# Fitting a helical minibinder to a DUF3304 protein

An arginine sits on one of this target's strands, a long, charged side chain with hydrophobic neighbours. The target is a DUF3304 domain-containing protein from Pseudomonadota, possibly just one domain of it, and the binder is a helical miniprotein of 64 residues.

Target sequence: MKRSFKGNACSQVLRLLLGVGSVLMITACQSPSKMLGAPVTGYNHTSAAINRFTVNGAGGPNLGPHQGGGKQVCCGLVPREWVPGLRAIVEWEKDPDPGGYIKRDQYGQLDTEDYKRHAANYSHHKVTVEIPRYAVAGSLKVHFLPCDQVHVSVDNIKPGSPGYPYNYPMNMEGPKVCVL

Starting binder: MTDEEYLEPFRKFIEQFFKDNGLDDLKENQAEAYEAGSEFLQKEFGMSESEAFARAMLLVAELQ

Predicted complex (target, then binder):
């Protein structure tokens, strides 16, 4: 007489469970991890270069003027589920004149003193921004905007697609100077 | 500023937590720091679980 054990996780274990209550712990569902490793990428909507940046301590790629979406650095931690008050600290080094000439030495390396002149114009920035609600986590995306503004997204929706929380020109064009 | 208010107590807690658990690198142990730090903020400052978790992530970023 074969009758229903289908209501239980394991029929072999059910016989042991009636004698020993410990096997229910073995069949308990594991919760998904609360944190995901997200690739970090950037989108530079400015004429400056982003020599390096971090978002909540996770490193991102360097970005040339009007460059983004192609390079990723693994990984920053993001919550699987968005929570109210979720924020990011973004830190970066900005080169305001990335096309500027720098003299090279006899070995083809950047001349040390001329590089110091160029790098003296670098600036360092730190902002804290909110991360907008996302339904499904994807890559950790950092947008660099005119006037040293930054937006961050974790959504799995690509920039430029319907439902992305921001709307920017696809060519990442921005003014050469900040307009207030 | 609320973030400034929490930073030093949070740093002291994380340093002790790492010492007590044999953890040596905050960058490599961020998930552990978020969880323990969230619990600390809830207990010491009465934050909700959600607020404490978001704040712990931010404070860990500040320590780096």
């Amino acid at each position: 007489m074969k009758r229903s054990f289908k209501g239980n996780a394991c029929s072999q274990v059910l016989r042991l469970l009636l004698g020993v209550g410990s096997v229910l712990m073995i069949t308990a569902c594991q919760s998904p991890s609360k944190m995901l490793g997200a690739p970090v990428t950037g989108y530079n909507h400015t004429s400056a270069a982003i020599n390096r940046f971090t978002v909540n301590g996770a490193g991102g790629p360097n970005l040339g003027p009007h460059q983004g979406g192609g390079k990723q650095v693994c990984c920053g931690l993001v919550p699987r589920e968005w929570v109210p008050g979720l924020r990011a600290i973004v830190e970066w080094e900005k080169d305001p004149d990335p096309g500027g000439y720098i003299k090279r030495d006899q070995y083809g390396q950047l001349d040390t003193e001329d590089y110091k002149r160029h790098a003296a114009n670098y600036s360092h920035h730190k902002v804290t921004v909110e991360i907008p609600r996302y339904a499904v986590a994807g890559s950790l995306k950092v947008h660099f905007l005119p006037c040293d503004q930054v937006h961050v997204s974790v959504d799995n929706i690509k920039p430029g697609s319907p439902g992305y929380p921001y709307n920017y020109p696809m060519n990442m064009e921005g003014p050469k100077v900040c307009v207030l | 500023m609320t973030d400034e208010e929490y930073l030093e107590p949070f740093r002291k807690f994380i340093e002790q937590f790492f010492k007590d658990n044999g953890l040596d690198d905050l960058k490599e142990n961020q998930a552990e720091a978020y969880e323990a730090g969230s619990e600390f903020l809830q207990k010491e400052f009465g934050m909700s679980e959600s607020e404490a978790f978001a704040r712990a992530m931010l404070l860990v970023a500040e320590l780096q």

That arginine is Arg87, and it begins in a salt bridge with Asp3 on the binder's first helix. The binder's second and third helices cover nearby target residues, including Met35, Leu77, Pro79 and Ile89.

All structures here are computed, and the effect of each change is inferred from a model's assessment of the interface, not measured. Each mutant is made from, and compared with, the best design so far, called the template.

## 1. p.Leu58Phe

Once p.Leu58Phe is introduced, the binder is predicted to bind more tightly. Leu58, on the third helix, rests against the target's Arg87 and Ile89. Phenylalanine keeps both partners and also reaches Thr128, so its broad ring probably covers this strand surface more fully. The mutant becomes the template.

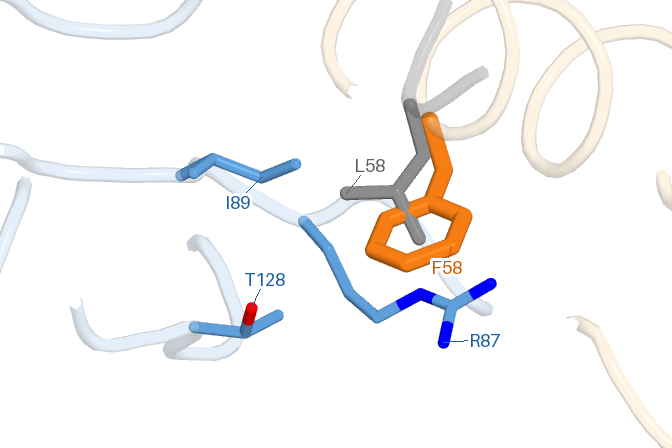
Binder change p.Leu58Phe beside target Arg87, Ile89 and Thr128, with the old side chain gray, the new one orange and target residues blue. Throughout, dashed lines are the polar contacts of just the one model drawn; the text goes by what most predictions agree on, which may be fewer bonds.

## 2. p.Phe58Met

Try p.Phe58Met, and modelled binding drops. The binder adopts a different pose, in which Met58 meets the target's Leu77 instead of Arg87, Ile89 and Thr128. A flexible chain may hold this patch less well than a flat ring. Phe58 stays.

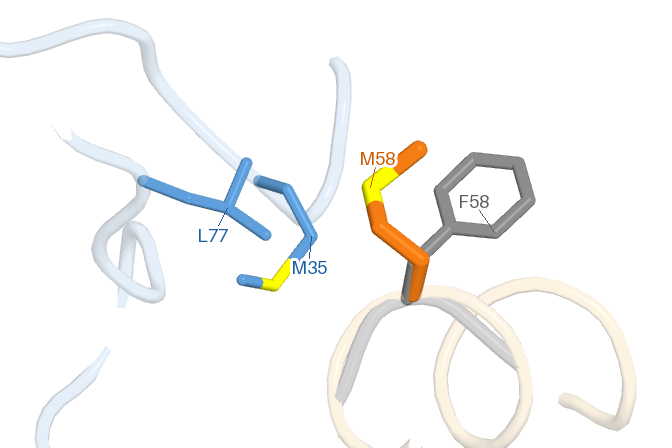
The p.Phe58Met change near target Met35 and Leu77, with the old binder laid onto the new pose.

## 3. p.Glu62Gln

The change p.Glu62Gln leaves predicted affinity about where it was. Glu62, near the end of the third helix, lies against the target's Ile89 and forms a salt bridge with Lys126. Neutral glutamine keeps the packing but loses the bridge, and binder Ser50 also loses contact with target Val83. The charge pair seems dispensable, though the template retains Glu62.

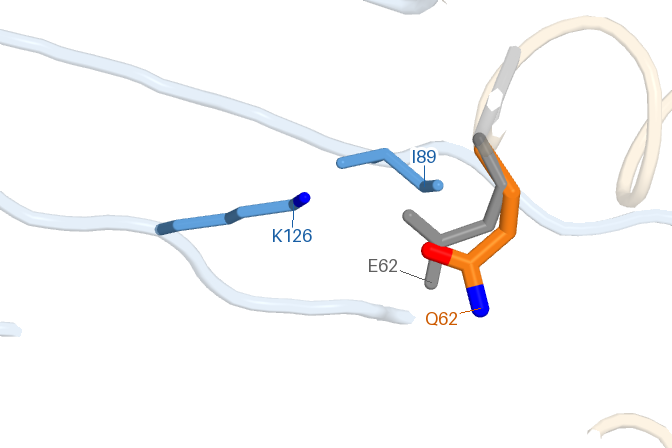
The p.Glu62Gln change beside target Ile89 and Lys126.

## 4. p.Lys27Pro

Predicted binding after p.Lys27Pro is weaker. Lys27, on the second helix, only grazes the target's Gly57, and proline makes no lasting contact. So little is lost that the cause may lie within the binder: proline lacks a backbone NH and can disturb a helix. The change is dropped.

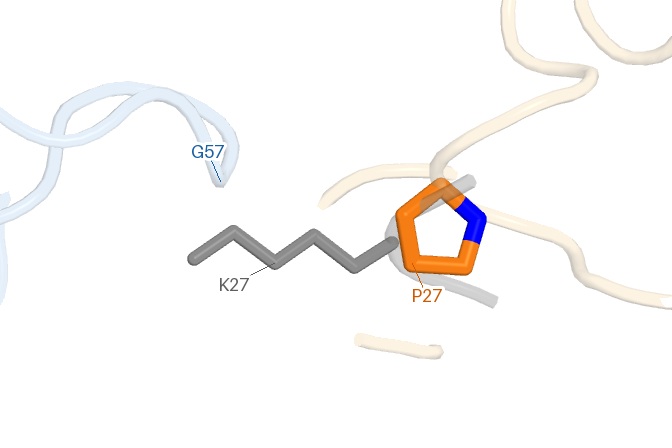
The p.Lys27Pro change near target Gly57.

## 5. p.Asp3Glu

With p.Asp3Glu, the binder's expected affinity falls sharply. Asp3 pairs with the target's Arg87, but the glutamate mutant cannot be placed reliably on the target, so there are no new contacts to read. The charge is unchanged, which suggests that side-chain length or local geometry matters. Asp3 stays.

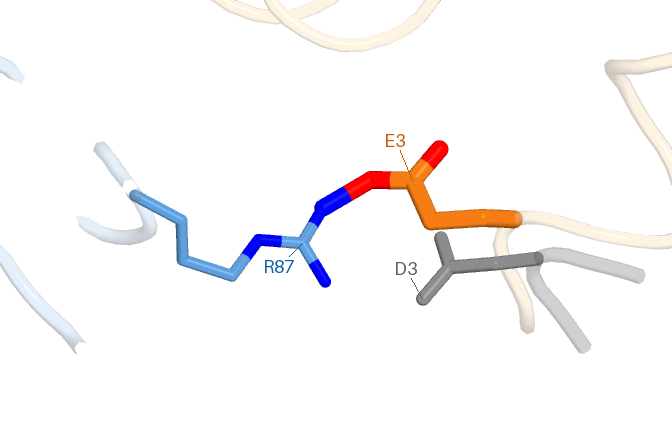
The p.Asp3Glu change with target Arg87.

## 6. p.Glu49Tyr

Once p.Glu49Tyr is in place, the model predicts a weaker binder. Glu49, on the third helix, forms a salt bridge with Lys34 in a target loop. Tyrosine still hydrogen-bonds to that lysine, but a neutral partner is probably a poorer match for its positive charge. The template keeps Glu49.

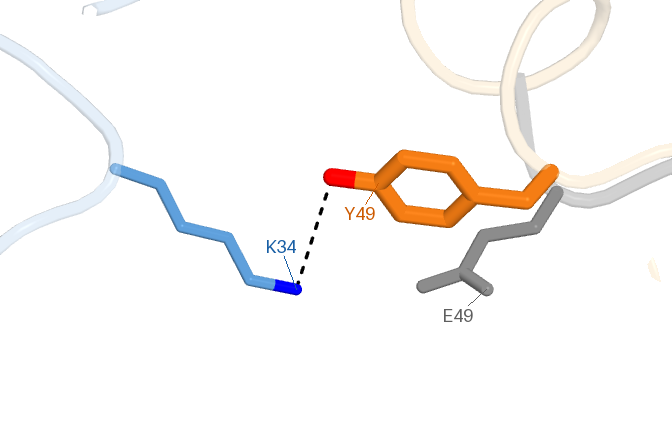
The p.Glu49Tyr change beside target Lys34.

## 7. p.Lys27Arg

Try p.Lys27Arg, and binding rises, according to the model. Where lysine brushed the target's Gly57, arginine lies against Gly57 and Ala58 and hydrogen-bonds to the backbones of Gly57 and Cys75. Small residues leave a loop's backbone accessible, which plausibly suits arginine's long reach and multiple donors. This mutant is the new template.

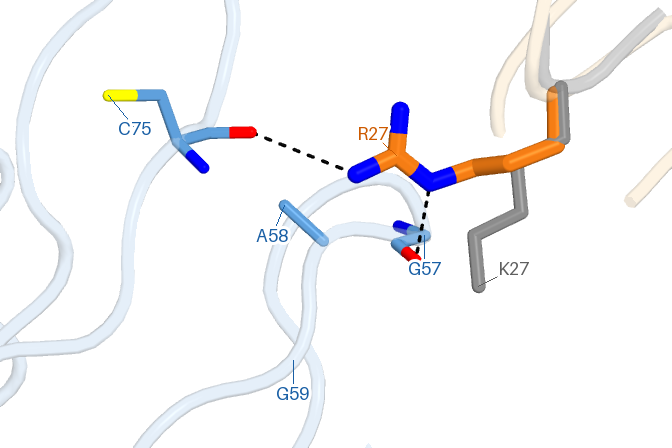
The p.Lys27Arg change with target Gly57, Ala58, Gly59 and Cys75.

## 8. p.Arg27Val

The change p.Arg27Val renders the binder less potent in the prediction. Arginine's hydrogen bonds and packing at the target's Gly57 loop disappear, and valine finds no stable partner. It is probably too short to reach, and it is also a poor helix former. Arg27 remains.

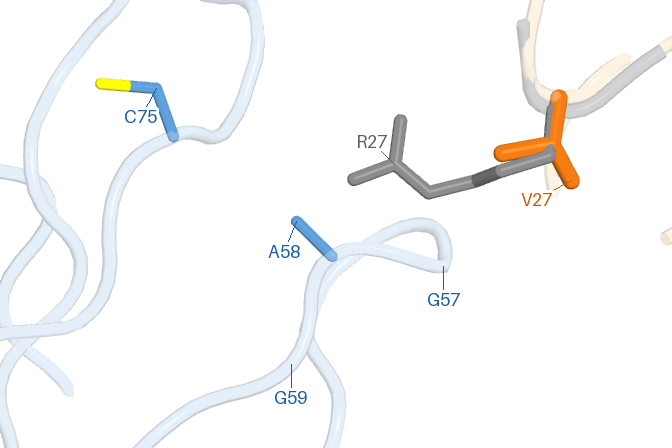
The p.Arg27Val change with target Gly57, Ala58, Gly59 and Cys75.

## 9. p.Ala31Ile

Computed binding after p.Ala31Ile is weaker. Ala31, on the second helix, sits lightly against the target's Leu77, whereas isoleucine presses on Met35. Next door, binder Gln30 trades its hydrogen bond to the target's Asn56 backbone for contact with Leu77. The bulkier residue may crowd this part of the interface, and it is not kept.

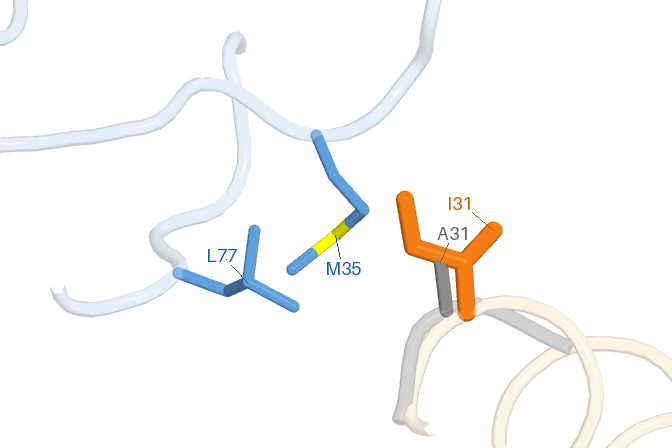
The p.Ala31Ile change near target Met35 and Leu77.

## 10. p.Ser50Trp

When the binder takes on p.Ser50Trp, its predicted affinity falls steeply. Ser50, on the third helix, skims Val83 and Pro84 in a target loop. Tryptophan packs against Val83, but binder Phe53 loses its own contact there. The large ring may be displacing a useful neighbour, although that alone hardly explains so big a drop. Ser50 stays.

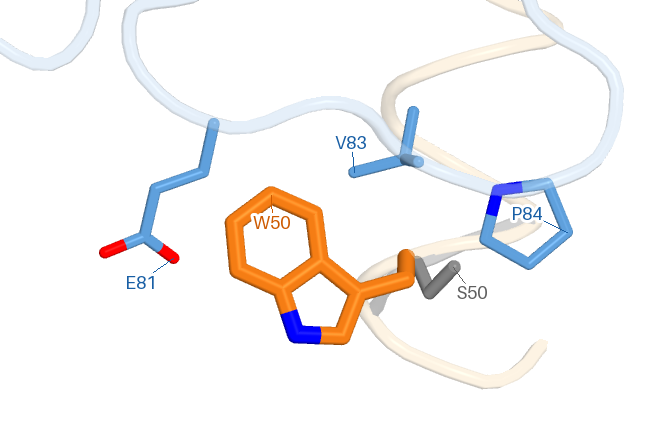
The p.Ser50Trp change near target Glu81, Val83 and Pro84.

## 11. p.Tyr34Met

Once p.Tyr34Met is introduced, the modelled binder is neither clearly tighter nor weaker. Tyr34, on the second helix, covers the target's Met35 and Leu77, while methionine touches only Met35. Binder Gln30 moves onto Leu77, perhaps compensating, and gives up its bond to the target's Asn56 backbone. Losing that bond is apparently tolerable, so it may not explain the p.Ala31Ile result. The template keeps Tyr34.

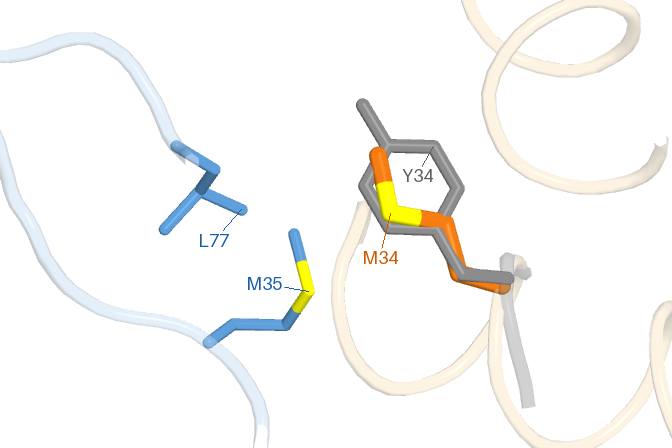
The p.Tyr34Met change beside target Met35 and Leu77.

## 12. p.Met57Ile

Try p.Met57Ile, and predicted binding improves. Met57, on the third helix, touches the target's Met35, Pro79 and Leu86, and isoleucine keeps only the last two. The contacts alone do not explain the gain, but a compact, less flexible side chain may settle more readily into this hydrophobic spot. Ile57 joins the template.

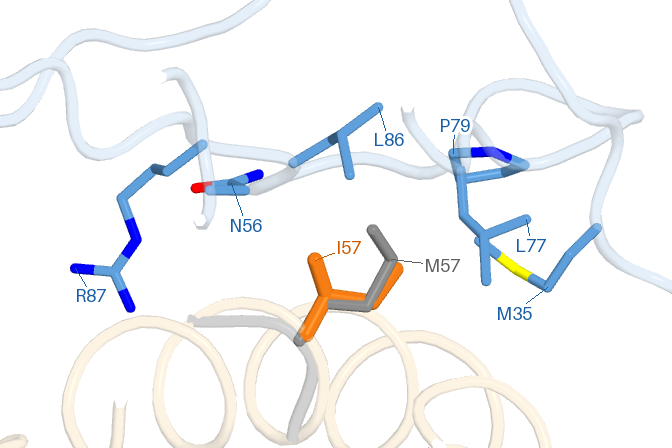
The p.Met57Ile change among target Met35, Asn56, Leu77, Pro79, Leu86 and Arg87.

## 13. p.Ala31Tyr

The change p.Ala31Tyr makes the binder far less potent in the model. Tyrosine packs against the target's Leu77, which alanine only brushed, but the pose shifts. Binder Arg27 and Gln30 lose their hydrogen bonds to the target backbone at Gly57 and Asn56, and binder Tyr34 leaves Met35.

Binder Asp3, Glu49 and Ile57 gain packing on target Arg87, Lys34 and Met35, respectively, without making up the loss. As with isoleucine, there seems to be too little room, so Ala31 stays.

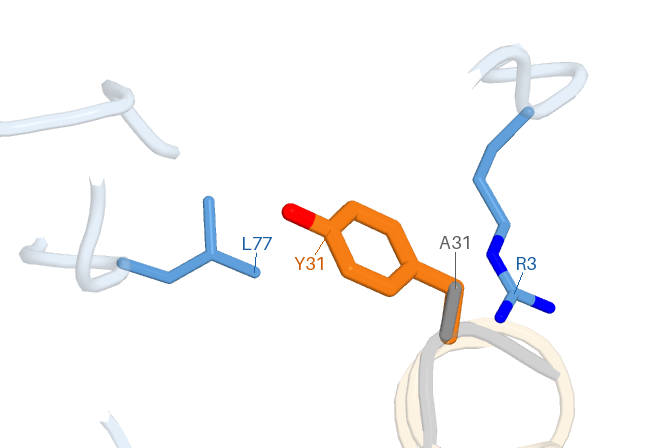
The p.Ala31Tyr change with target Arg3 and Leu77, the old binder laid onto the new pose.

## 14. p.Phe58Leu

Expected binding after p.Phe58Leu is weaker. Restoring leucine preserves contact with the target's Arg87 and Ile89 but gives up Thr128. This mirrors the first mutant and supports the idea that the ring's extra coverage matters, even with Arg27 and Ile57 present. Phe58 is retained.

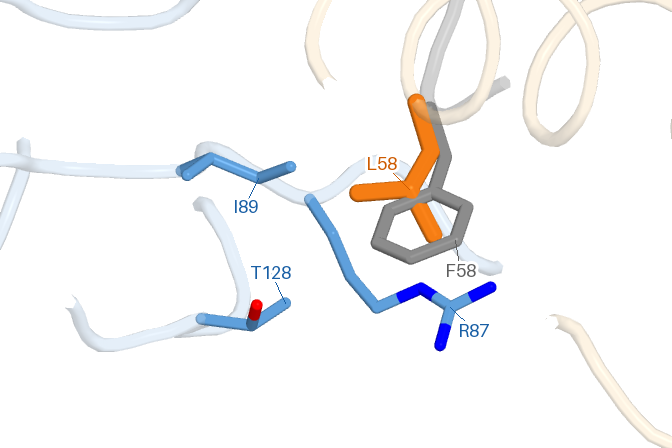
The p.Phe58Leu change beside target Arg87, Ile89 and Thr128.

## 15. p.Arg27Ile

With p.Arg27Ile, the binder's predicted affinity holds roughly steady. In this template, Arg27 packs and hydrogen-bonds only at the target's Gly57, and isoleucine just grazes that residue. The hydrogen bond therefore looks inessential here. The contacts do not fully explain why isoleucine is tolerated when valine was not, and the two were tested in different templates. Arg27 stays.

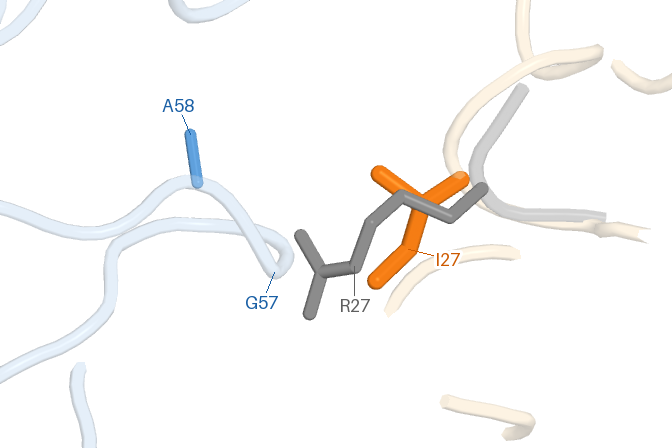
The p.Arg27Ile change near target Gly57 and Ala58.

## What this target wants

The best design combines p.Leu58Phe, p.Lys27Arg and p.Met57Ile. It is predicted to bind far better than the starting binder, with a confidently modelled interface.

Final binder: MTDEEYLEPFRKFIEQFFKDNGLDDLRENQAEAYEAGSEFLQKEFGMSESEAFARAIFLVAELQ

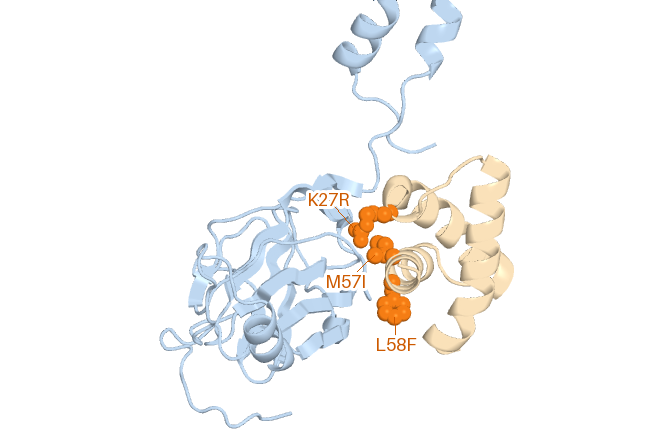
The whole final complex, with the target pale blue, the binder pale orange and side chains that differ from the start as orange spheres.

The predictions favor a hydrophobic core supplied mostly by the binder's third helix: an aromatic Phe58 across target Arg87, Ile89 and Thr128, and a compact Ile57 against Pro79 and Leu86. Binder Phe53 and Ala61, neither varied here, extend that surface. Over target Met35, binder position 34 accepts tyrosine or methionine.

Around the core, the model prefers binder Asp3 opposite target Arg87 and an acidic Glu49 opposite Lys34, while the charge at binder position 62 appears optional. At binder position 27, arginine suits the target's Gly57 loop better than lysine, though isoleucine does about as well in the final template.

The predictions argue against bulk at binder positions 31 and 50, proline or valine at 27, leucine or methionine at 58, and even the modest lengthening of Asp3 to glutamate.